Designing an antibody Fv against a bacterial DUF551 protein

The target is a bacterial protein containing a DUF551 domain, and the sequence used here may be just that domain. The site spans several strands and their adjoining loops, mixing hydrophobic side chains, exposed backbone and charged groups.

Target sequence: MEWIKCISGQMPEDDERYKGKKVINVIATTNKGVVTKVQRIFNDYANIWYWGRICGGMRAWMPLPEPYKEKH

Starting Fv: VH: QVQLVQSGGGVVQPRRSLRLSCAASGFTFSDYHMHWVRQAPGKGLEWVAVIWDDGSNKYYADSVKGRFTVSRDNSKNTLYLQMNSLRAEDTSVYYCARPDDLGYDGLNLTYGMATWGQGTLVTVSS VL: QPVLTQPPSASGSPGQRVTISCSGSSSNIDENSVNWYQQLPGTAPKLLIYSNNKRLSGVPDRFSGSKSGTSASLAISGLQSEDEAVYYCAAFFPSLTLGDVFGGGTKLTVL

Folding the sequences together gives this model.
């Protein structure tokens, strides 16, 4: 797993795996160094993408891992 | 100690301008988005504006769009509200507020406006 | 634009329990966390309850919050004269707003 820096062109909405989504669930590191699950959200009111954490920005993100699966 | 100390209010005539200030201390100001919330006399709370932690984005309630500008100077730890073309209905106590991360609910951070300035009265009257 | 509806007033005697409601449409409150603020006369709002039912540090345990369906409630037990204030519910609707939506406020009178 590798962190993707939050810069223009590298946000979750720019990633092909999330094409067509308006709400994207990822893991991100906050600007205070805290790792959390967070949404990347298209806001219809402001016509923008933003982080569902409204306290401050994010430094980096990565895709959620696949769920653990038991062997059959 | 985390503080928001406000200044710049007063009595002004309609169609004039006023700038409110909100000085932050006790925390890293540039880590936080900041909000303005107002309250008309005897009325409820109304959200006014938000500015991103780095100043990159600004959004406004419809009631103030085109007349108010939120800004910040992170080197001075200060949030501003420039209020132009003031109307009688803009008469309010204006609060600056900081959204806070308040802990976890599972893996998700939770939030609320736990830090408020003391409020600044703006009266718009002839 | 989302709307949160509160009764304009509530009252109780010292020692009693009072409940203040906050209603939205099924799409407004059901999926979104509700916060509660206390505003004492002449002061800034104070956050009491966040994430529906969590008390901010320093808030007495006689304040409690709940949410069920399209309705949220603030309950105050062991009512005291210093609880006389206006109480606001608030919610953030991430797809629809970039700021909190506040209820109209409930003025609590302690008899």
């Amino acid at each position: 797993m590798e962190w993707i820096k939050c810069i223009s062109g590298q946000m979750p909405e720019d990633d092909e795996r999330y094409k067509g989504k308006k709400v994207i669930n990822v893991i991100a590191t906050t600007n205070k160094g805290v790792v959390t699950k967070v949404q990347r959200i298209f806001n219809d009111y402001a016509n923008i993408w933003y982080w569902g954490r409204i306290c401050g920005g994010m430094r980096a993100w990565m895709p959620l891992p696949e769920p653990y699966k038991e062997k059959h | 100690q985390v503080q928001l100390v406000q200044s710049g209010g007063g009595v002004v005539q309609p169609r004039r301008s006023l700038r409110l200030s909100c000085a932050a201390s006790g925390f890293t100001f540039s880590d936080y988005h900041m909000h303005w919330v107002r309250q008309a006399p005897g009325k409820g709370l109304e959200w006014v504006a938000v500015i991103w932690d780095d100043g990159s984005n600004k959004y406004y309630a419809d009631s103030v769009k085109g007349r108010f500008t939120v800004s910040r100077d992170n080197s001075k730890n200060t949030l501003y509200l420039q209020m132009n073309s003031l109307r009688a209905e803009d008469t309010s106590v204006y609060y600056c507020a900081r959204p806070d991360d308040l802990g976890y609910d599972g893996l998700n951070l939770t939030y609320g406006m736990a830090t408020w300035g003391q409020g600044t009265l703006v009266t718009v009257s002839s | 634009q989302p709307v949160l509806t509160q009764p304009p007033s509530a009252s109780g005697s010292p020692g009693q329990r009072v409940t203040i409601s906050c209603s939205g449409s099924s799409s407004n409150i059901d999926e979104n966390s509700v916060n509660w603020y206390q505003q004492l006369p002449g002061t800034a709002p104070k956050l009491l309850i966040y994430s529906n039912n969590k008390r901010l540090s320093g808030v007495p345990d006689r304040f409690s919050g709940s949410k069920s369906g399209t309705s949220a409630s603030l309950a105050i037990s062991g009512l005291q004269s210093e609880d006389e204030a206006v109480y606001y519910c608030a919610a953030f609707f991430p797809s629809l707003t970039l700021g909190d939506v506040f209820g109209g406020g409930t003025k609590l009178t302690v008899l």

Numbering runs sequentially along each chain and follows no antibody scheme. Binder residues are labelled VH or VL, and all others belong to the target. Every structure and every effect on binding here comes from computation, with no experiment behind it. Each trial alters the best design so far, called the template, and is compared with it.

Trial 1 swaps VH Leu109 to Tyr, VH Tyr111 to Pro and VL Thr97 to Val. The leucine rests on Val34 and Thr36, the tyrosine on Ile54 and Cys55, and the threonine's backbone hydrogen-bonds to Asn43. By the model's reckoning, the variant is a weaker binder than the template. It has no reliable pose, and with three contact points disturbed, no one swap can be blamed.

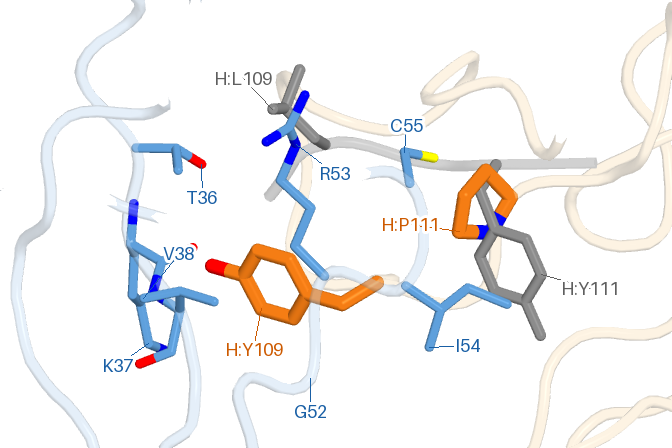
VH Leu109 to Tyr and VH Tyr111 to Pro, overlaid on the template's pose near Thr36, Ile54 and Cys55, with old side chains gray, new ones orange and target residues blue. In every panel, a dashed line is a polar contact in that particular model; a bond that most other predictions lack is treated as absent in the text.

Trial 2 swaps VH Tyr32 to Phe and VH Leu107 to Tyr. The old tyrosine packs against and hydrogen-bonds to Lys32, while the leucine's backbone bonds to Thr36 and Lys37. In summary, the prediction is a setback. The phenylalanine keeps the packing but has no hydroxyl to bond with, and the new tyrosine only grazes Lys37. Either loss could matter.

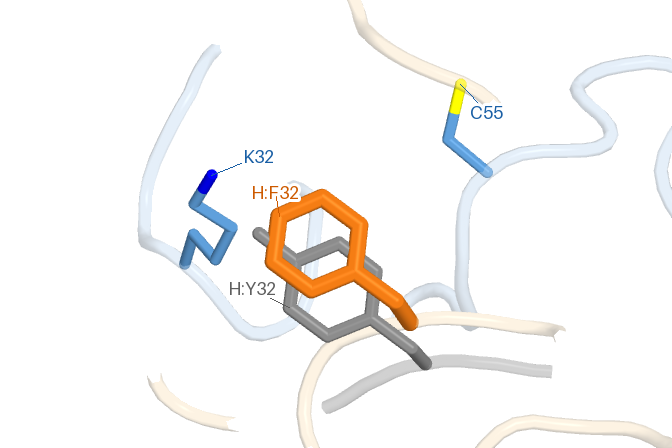
VH Tyr32 to Phe, with Lys32 and Cys55.

Trial 3 swaps VH Leu107 to Val alone, again at the backbone link to Thr36 and Lys37. The predicted outcome is about the same affinity, and the template stays. Valine packs against Gln39, and VL Pro94 gains packing on Tyr50, perhaps offsetting the loss of that link and of VH Tyr104's hydrogen bond to Val35.

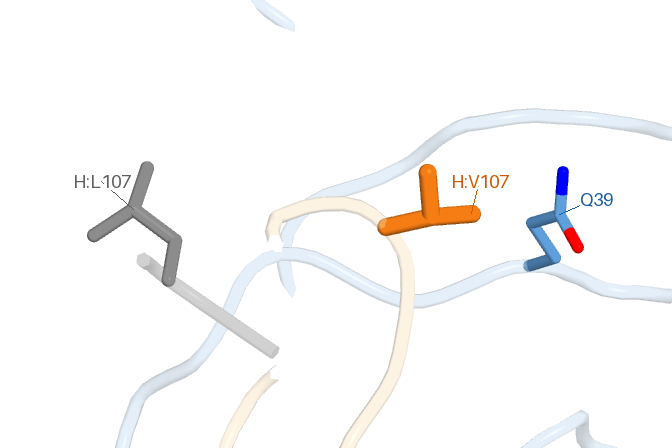
VH Leu107 to Val beside Gln39, with the old binder overlaid on the new pose.

Trial 4 swaps VH Asp101 to Pro, VL Pro94 to Phe and VL Thr97 to Ile. The aspartate forms a salt bridge with Arg53 and touches Cys55. The proline lies against Ile41, its backbone bonding to Asn43 and Tyr50, and the threonine also bonds to Asn43. The model rates this a much weaker binder. No dependable pose emerges, possibly because a charge pair disappears as bulk enters the light-chain loop.

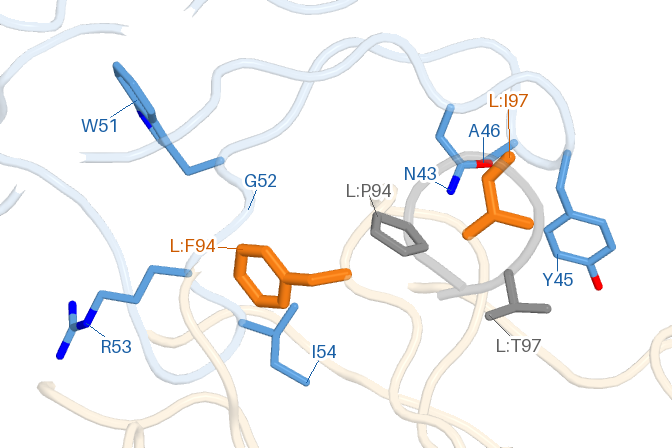
VL Pro94 to Phe and VL Thr97 to Ile, overlaid on the template's pose near Asn43, Tyr45 and Gly52.

Trial 5 swaps VH Pro99 to Gly and VH Asp101 to Gly. The proline packs on Ile54 and Cys55, and the aspartate pairs with Arg53. This amounts to a large predicted setback, with no trustworthy pose. Two glycines remove side-chain contacts and probably loosen CDR-H3, making it costlier to order on binding.

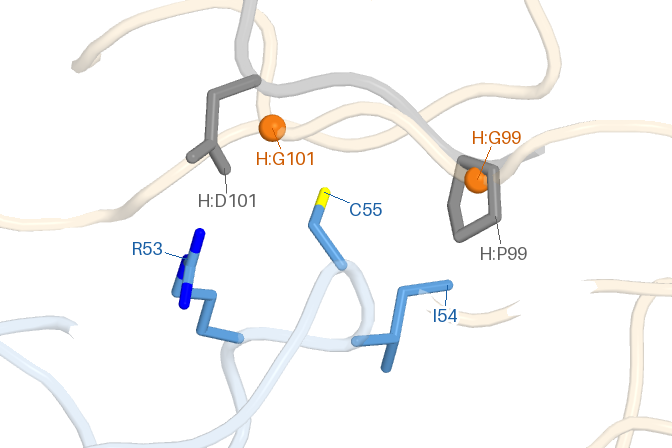
VH Pro99 to Gly and VH Asp101 to Gly, overlaid on the template's pose near Arg53, Ile54 and Cys55.

Trial 6 makes one swap, VL Pro94 to Asp, at the residue lying against Ile41. The predicted outcome is a large loss of affinity. The model cannot place the variant with confidence. A carboxylate is expensive to strip of water, and hydrophobic Ile41 likely offers nothing in return.

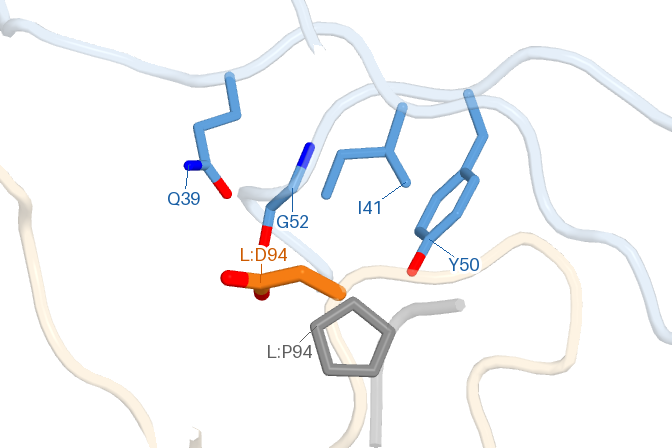
VL Pro94 to Asp, overlaid on the template's pose near Ile41 and Tyr50.

Trial 7 swaps VH Asp100 to Trp, VL Phe92 to Thr and VL Leu96 to Ser. The phenylalanine packs on Tyr50 and Ile54, whereas the aspartate only brushes Cys55, and the leucine Asn43 and Tyr45. By the model's reckoning, binding is far weaker. The pose is uncertain, and lost aromatic packing and crowding by tryptophan are both plausible causes.

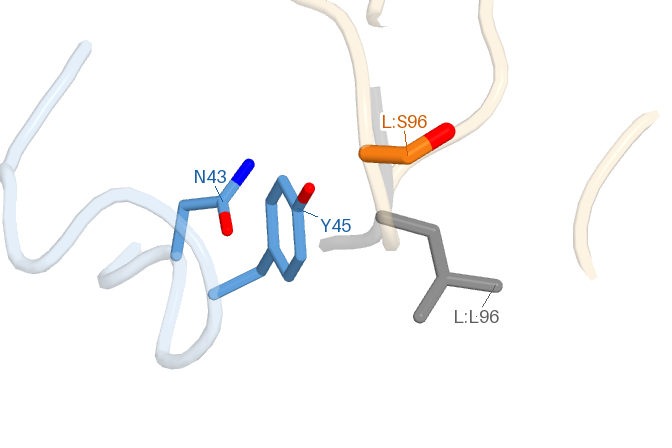
VL Leu96 to Ser, with Asn43 and Tyr45.

Trial 8 swaps VH Asp101 to His and VH Leu109 to Thr, changing the partner of Arg53 and the side chain on Val34 and Thr36. The computed result is a major setback, without a reliable pose. Histidine cannot supply the negative charge, and threonine offers less hydrophobic surface, so both may contribute.

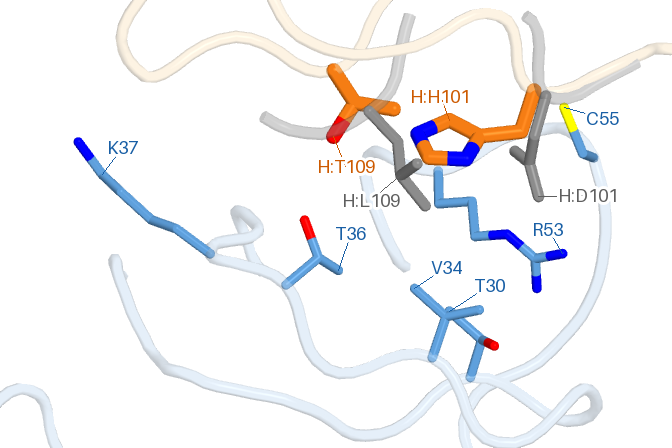
VH Asp101 to His and VH Leu109 to Thr, overlaid on the template's pose near Val34, Thr36 and Arg53.

Trial 9 swaps only VH Leu109 to Ser, at the same contact with Val34 and Thr36. A loss of affinity is predicted, and the pose is again unsettled. Here the position is isolated, and the likely lesson is that a small polar side chain cannot cover this strand surface as leucine does.

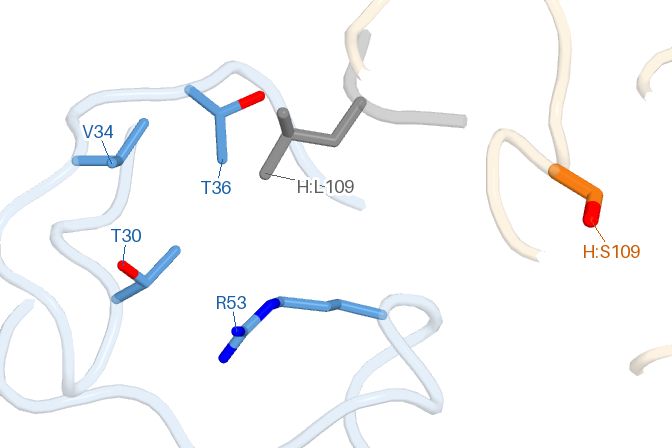
VH Leu109 to Ser, overlaid on the template's pose near Val34 and Thr36.

Trial 10 swaps VH His35 to Tyr and VL Ser95 to Arg. The histidine scarcely reaches Ile54, and the serine skims Ile41, Asn43, Asp44, Tyr45 and Tyr50. The model makes this a much stronger binder, and both swaps enter the template. The arginine forms a salt bridge with Asp44, hydrogen-bonds to the backbones of Phe42 and Asp44, and packs on Ile41 and Lys22, despite the lysine's like charge. The tyrosine makes no lasting target contact. Arginine is thus the likelier source of the gain, though an indirect role for tyrosine remains possible.

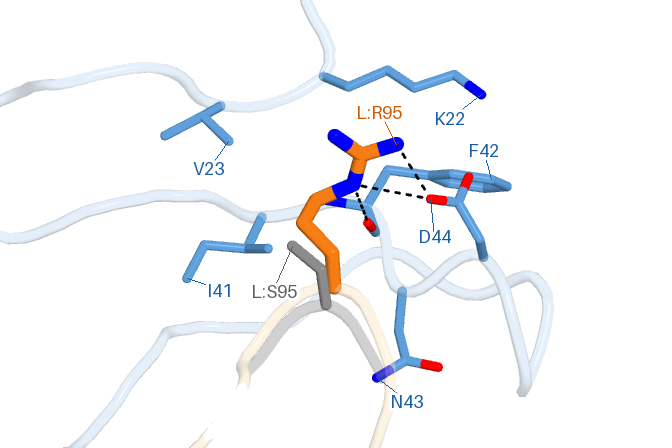
VL Ser95 to Arg, with Lys22, Ile41, Phe42 and Asp44.

Trial 11 swaps VH Tyr59 to Glu, VH Asp101 to Pro and VL Phe92 to Tyr. In the current template, the tyrosine packs on Ala46 and Ile48, the aspartate on Cys55, and the phenylalanine on Tyr50 and Arg53. In summary, a large setback is expected. No convincing pose is found. Glutamate may suit its hydrophobic neighbours poorly, and proline may distort CDR-H3.

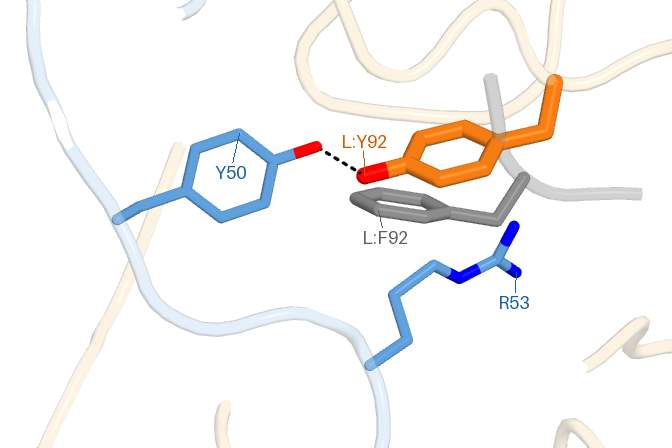
VL Phe92 to Tyr, with Tyr50 and Arg53.

Trial 12 swaps VH Tyr111 to Ser, VL Pro94 to Leu and VL Thr97 to Arg. The tyrosine covers Arg53, Ile54 and Cys55, the proline meets Ile41, and both VL residues bond to Asn43 through their backbones. The predicted outcome is lower affinity. Those bonds survive, while leucine adds contact with Gly52 and arginine with Tyr45. Serine, however, trades the ring's broad packing for a hydrogen bond to the Arg53 backbone, which may be the main cost.

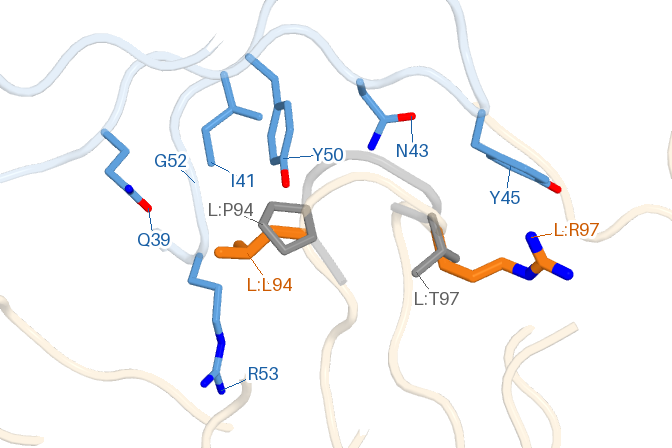
VL Pro94 to Leu and VL Thr97 to Arg, with Ile41, Asn43, Tyr45 and Gly52.

Trial 13 swaps VL Pro94 to Val alone, where proline packs on Ile41 and makes backbone bonds to Asn43 and Tyr50. By the model's reckoning, the variant is a stronger binder, and it becomes the template. Valine keeps the same contacts, consistent with a place for a compact nonpolar residue. Some VH packing on Tyr50, Cys55 and Gly56 is lost, so the contacts do not explain the gain.

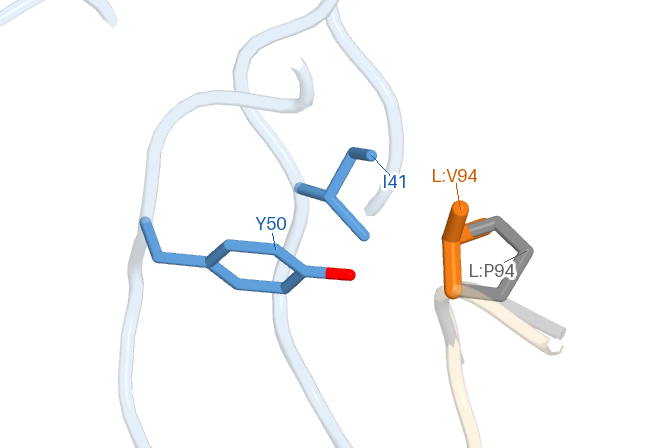
VL Pro94 to Val, with Ile41 and Tyr50.

Trial 14 swaps VH Tyr32 to Phe, VH Asn108 to Gly and VH Leu109 to Ile. The tyrosine hydrogen-bonds to Lys32, the asparagine packs on Lys37 and bonds to its backbone, and the leucine covers Val34 and bonds to Thr36. The prediction is a severe setback. Phenylalanine packs on Lys32 and Cys55, glycine hardly meets the strand, and isoleucine retains only packing on Thr36. VH Asp101 also loses its salt bridge to Arg53, suggesting that CDR-H3 sits less well overall.

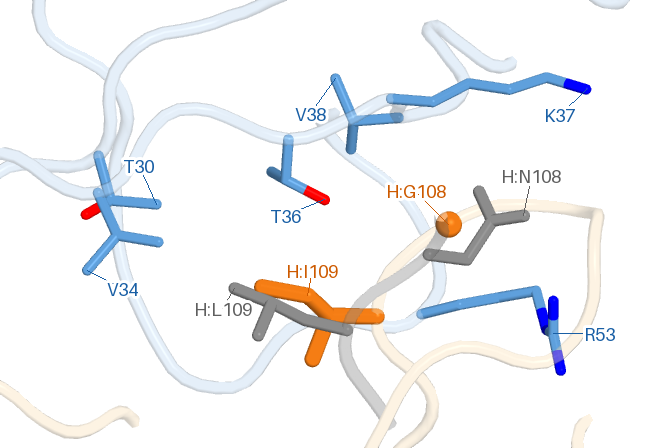
VH Asn108 to Gly and VH Leu109 to Ile, with Val34, Thr36 and Lys37.

Trial 15 swaps VH Pro99 to Gly and VL Leu98 to Ile. The proline contacts Ile54 and Cys55, and the leucine contacts Asn43, Ala46, Ile48 and Tyr50. Predicted affinity falls sharply. Glycine holds no stable contact, and isoleucine packs only on Tyr45 and Tyr50. Thinner packing at both places is a reasonable explanation.

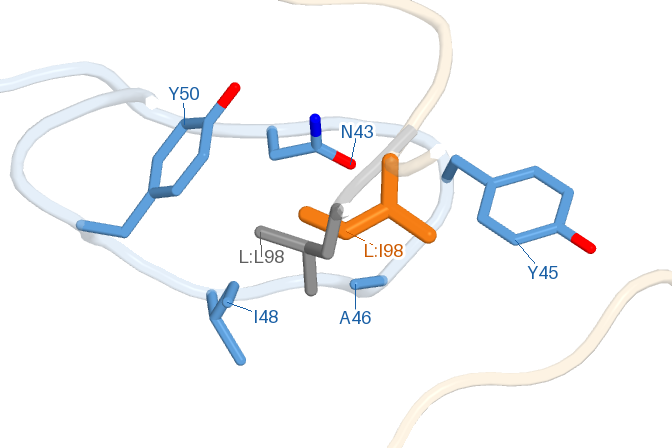
VL Leu98 to Ile, with Asn43, Tyr45, Ile48 and Tyr50.

Trial 16 swaps VH Tyr59 to Asn, VL Arg95 to Ala and VL Leu98 to Phe. The tyrosine rests on Ile48, the arginine pairs with Asp44, and the leucine lies between Asn43 and Tyr50. The model expects a far weaker binder and gives no secure pose. Alanine cannot form the salt bridge, but altered packing around Ile48 could matter as well.

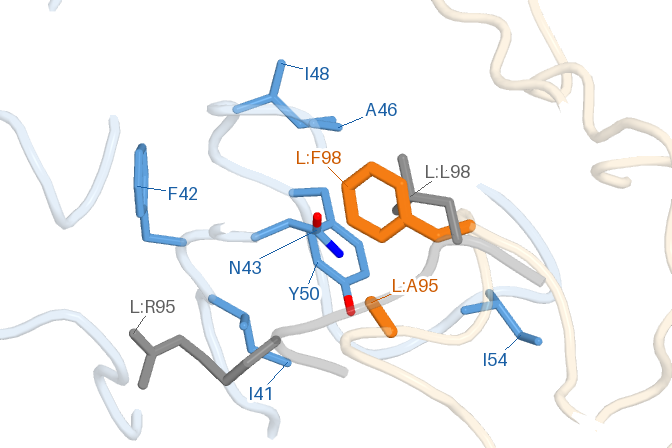
VL Arg95 to Ala and VL Leu98 to Phe, overlaid on the template's pose near Ile41, Phe42, Ile48 and Tyr50.

Trial 17 swaps VH Asp101 to Phe and VH Tyr104 to Leu. The aspartate pairs with Arg53, and the tyrosine packs on Thr36 and hydrogen-bonds to the Val35 backbone. This comes out as a large computed setback. Neither new residue stays in contact with the target, probably because nonpolar side chains cannot replace these polar interactions.

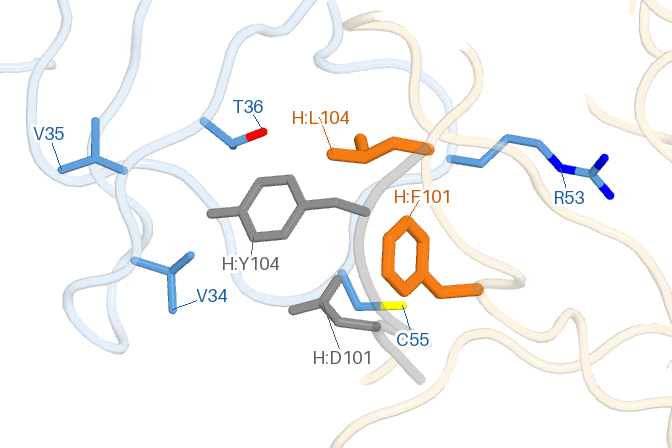
VH Asp101 to Phe and VH Tyr104 to Leu, with Val35, Thr36 and Arg53.

Trial 18 swaps VH Pro99 to Leu, VH Gly112 to Asp and VL Val94 to Pro. The old proline packs on Ile54 and Cys55, the glycine has no regular partner, and the valine lies against Ile41. The predicted outcome is a gain of affinity, and all three swaps are kept. Leucine packs on Arg53 and Cys55, aspartate forms a salt bridge with Arg53, and the restored proline repeats valine's contacts. Fuller engagement of Arg53 is the likely reason, although no swap can be credited alone.

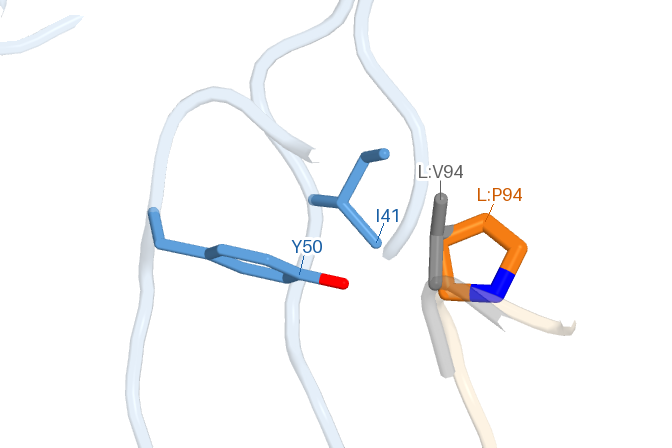
VL Val94 to Pro, with Ile41 and Tyr50.

That variant is the best design overall, with a confidently modelled interface and far stronger predicted binding than the start. Its net changes are VH His35 to Tyr, VH Pro99 to Leu, VH Gly112 to Asp and VL Ser95 to Arg.

Final Fv: VH: QVQLVQSGGGVVQPRRSLRLSCAASGFTFSDYHMYWVRQAPGKGLEWVAVIWDDGSNKYYADSVKGRFTVSRDNSKNTLYLQMNSLRAEDTSVYYCARLDDLGYDGLNLTYDMATWGQGTLVTVSS VL: QPVLTQPPSASGSPGQRVTISCSGSSSNIDENSVNWYQQLPGTAPKLLIYSNNKRLSGVPDRFSGSKSGTSASLAISGLQSEDEAVYYCAAFFPRLTLGDVFGGGTKLTVL

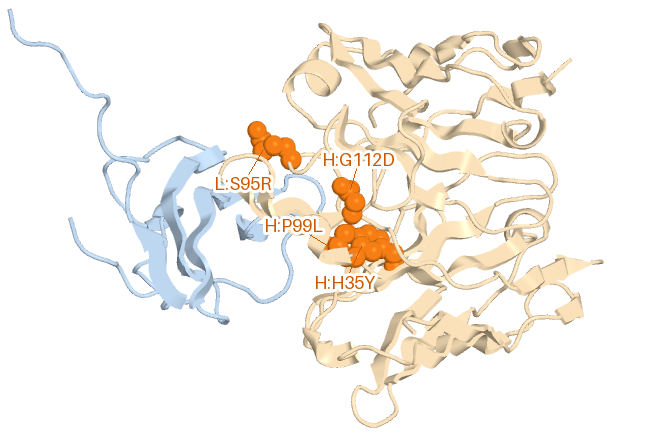
The final complex, with the target pale blue, the binder pale orange and side chains that differ from the start as orange spheres.

For this target, the predictions favor complementary charges around a well-packed centre. Asp44 is met by arginine at VL 95, and Arg53 by aspartates at VH 112 and VL 100. Aspartate also appears worth keeping at VH 101, although it has no clear contact in the final model and was never swapped alone.

For packing, the predictions favor leucine at VH 109 over Val34 and Thr36, with VH Tyr104 and VH Asn108 hydrogen-bonding along that strand. The Arg53 to Cys55 loop suits tyrosine at VH 111 and leucine or proline at VH 99. Ile41 suits proline or valine at VL 94, while VH Tyr59, VL Phe92 and VL Leu98 supply hydrophobic cover from Ala46 to Arg53. VH 107 tolerates valine.

The clearest things to avoid, each tested alone, are aspartate at VL 94 and serine at VH 109. Combined swaps also argue, less directly, against adding glycines to CDR-H3 or removing the aromatic rings that face the target.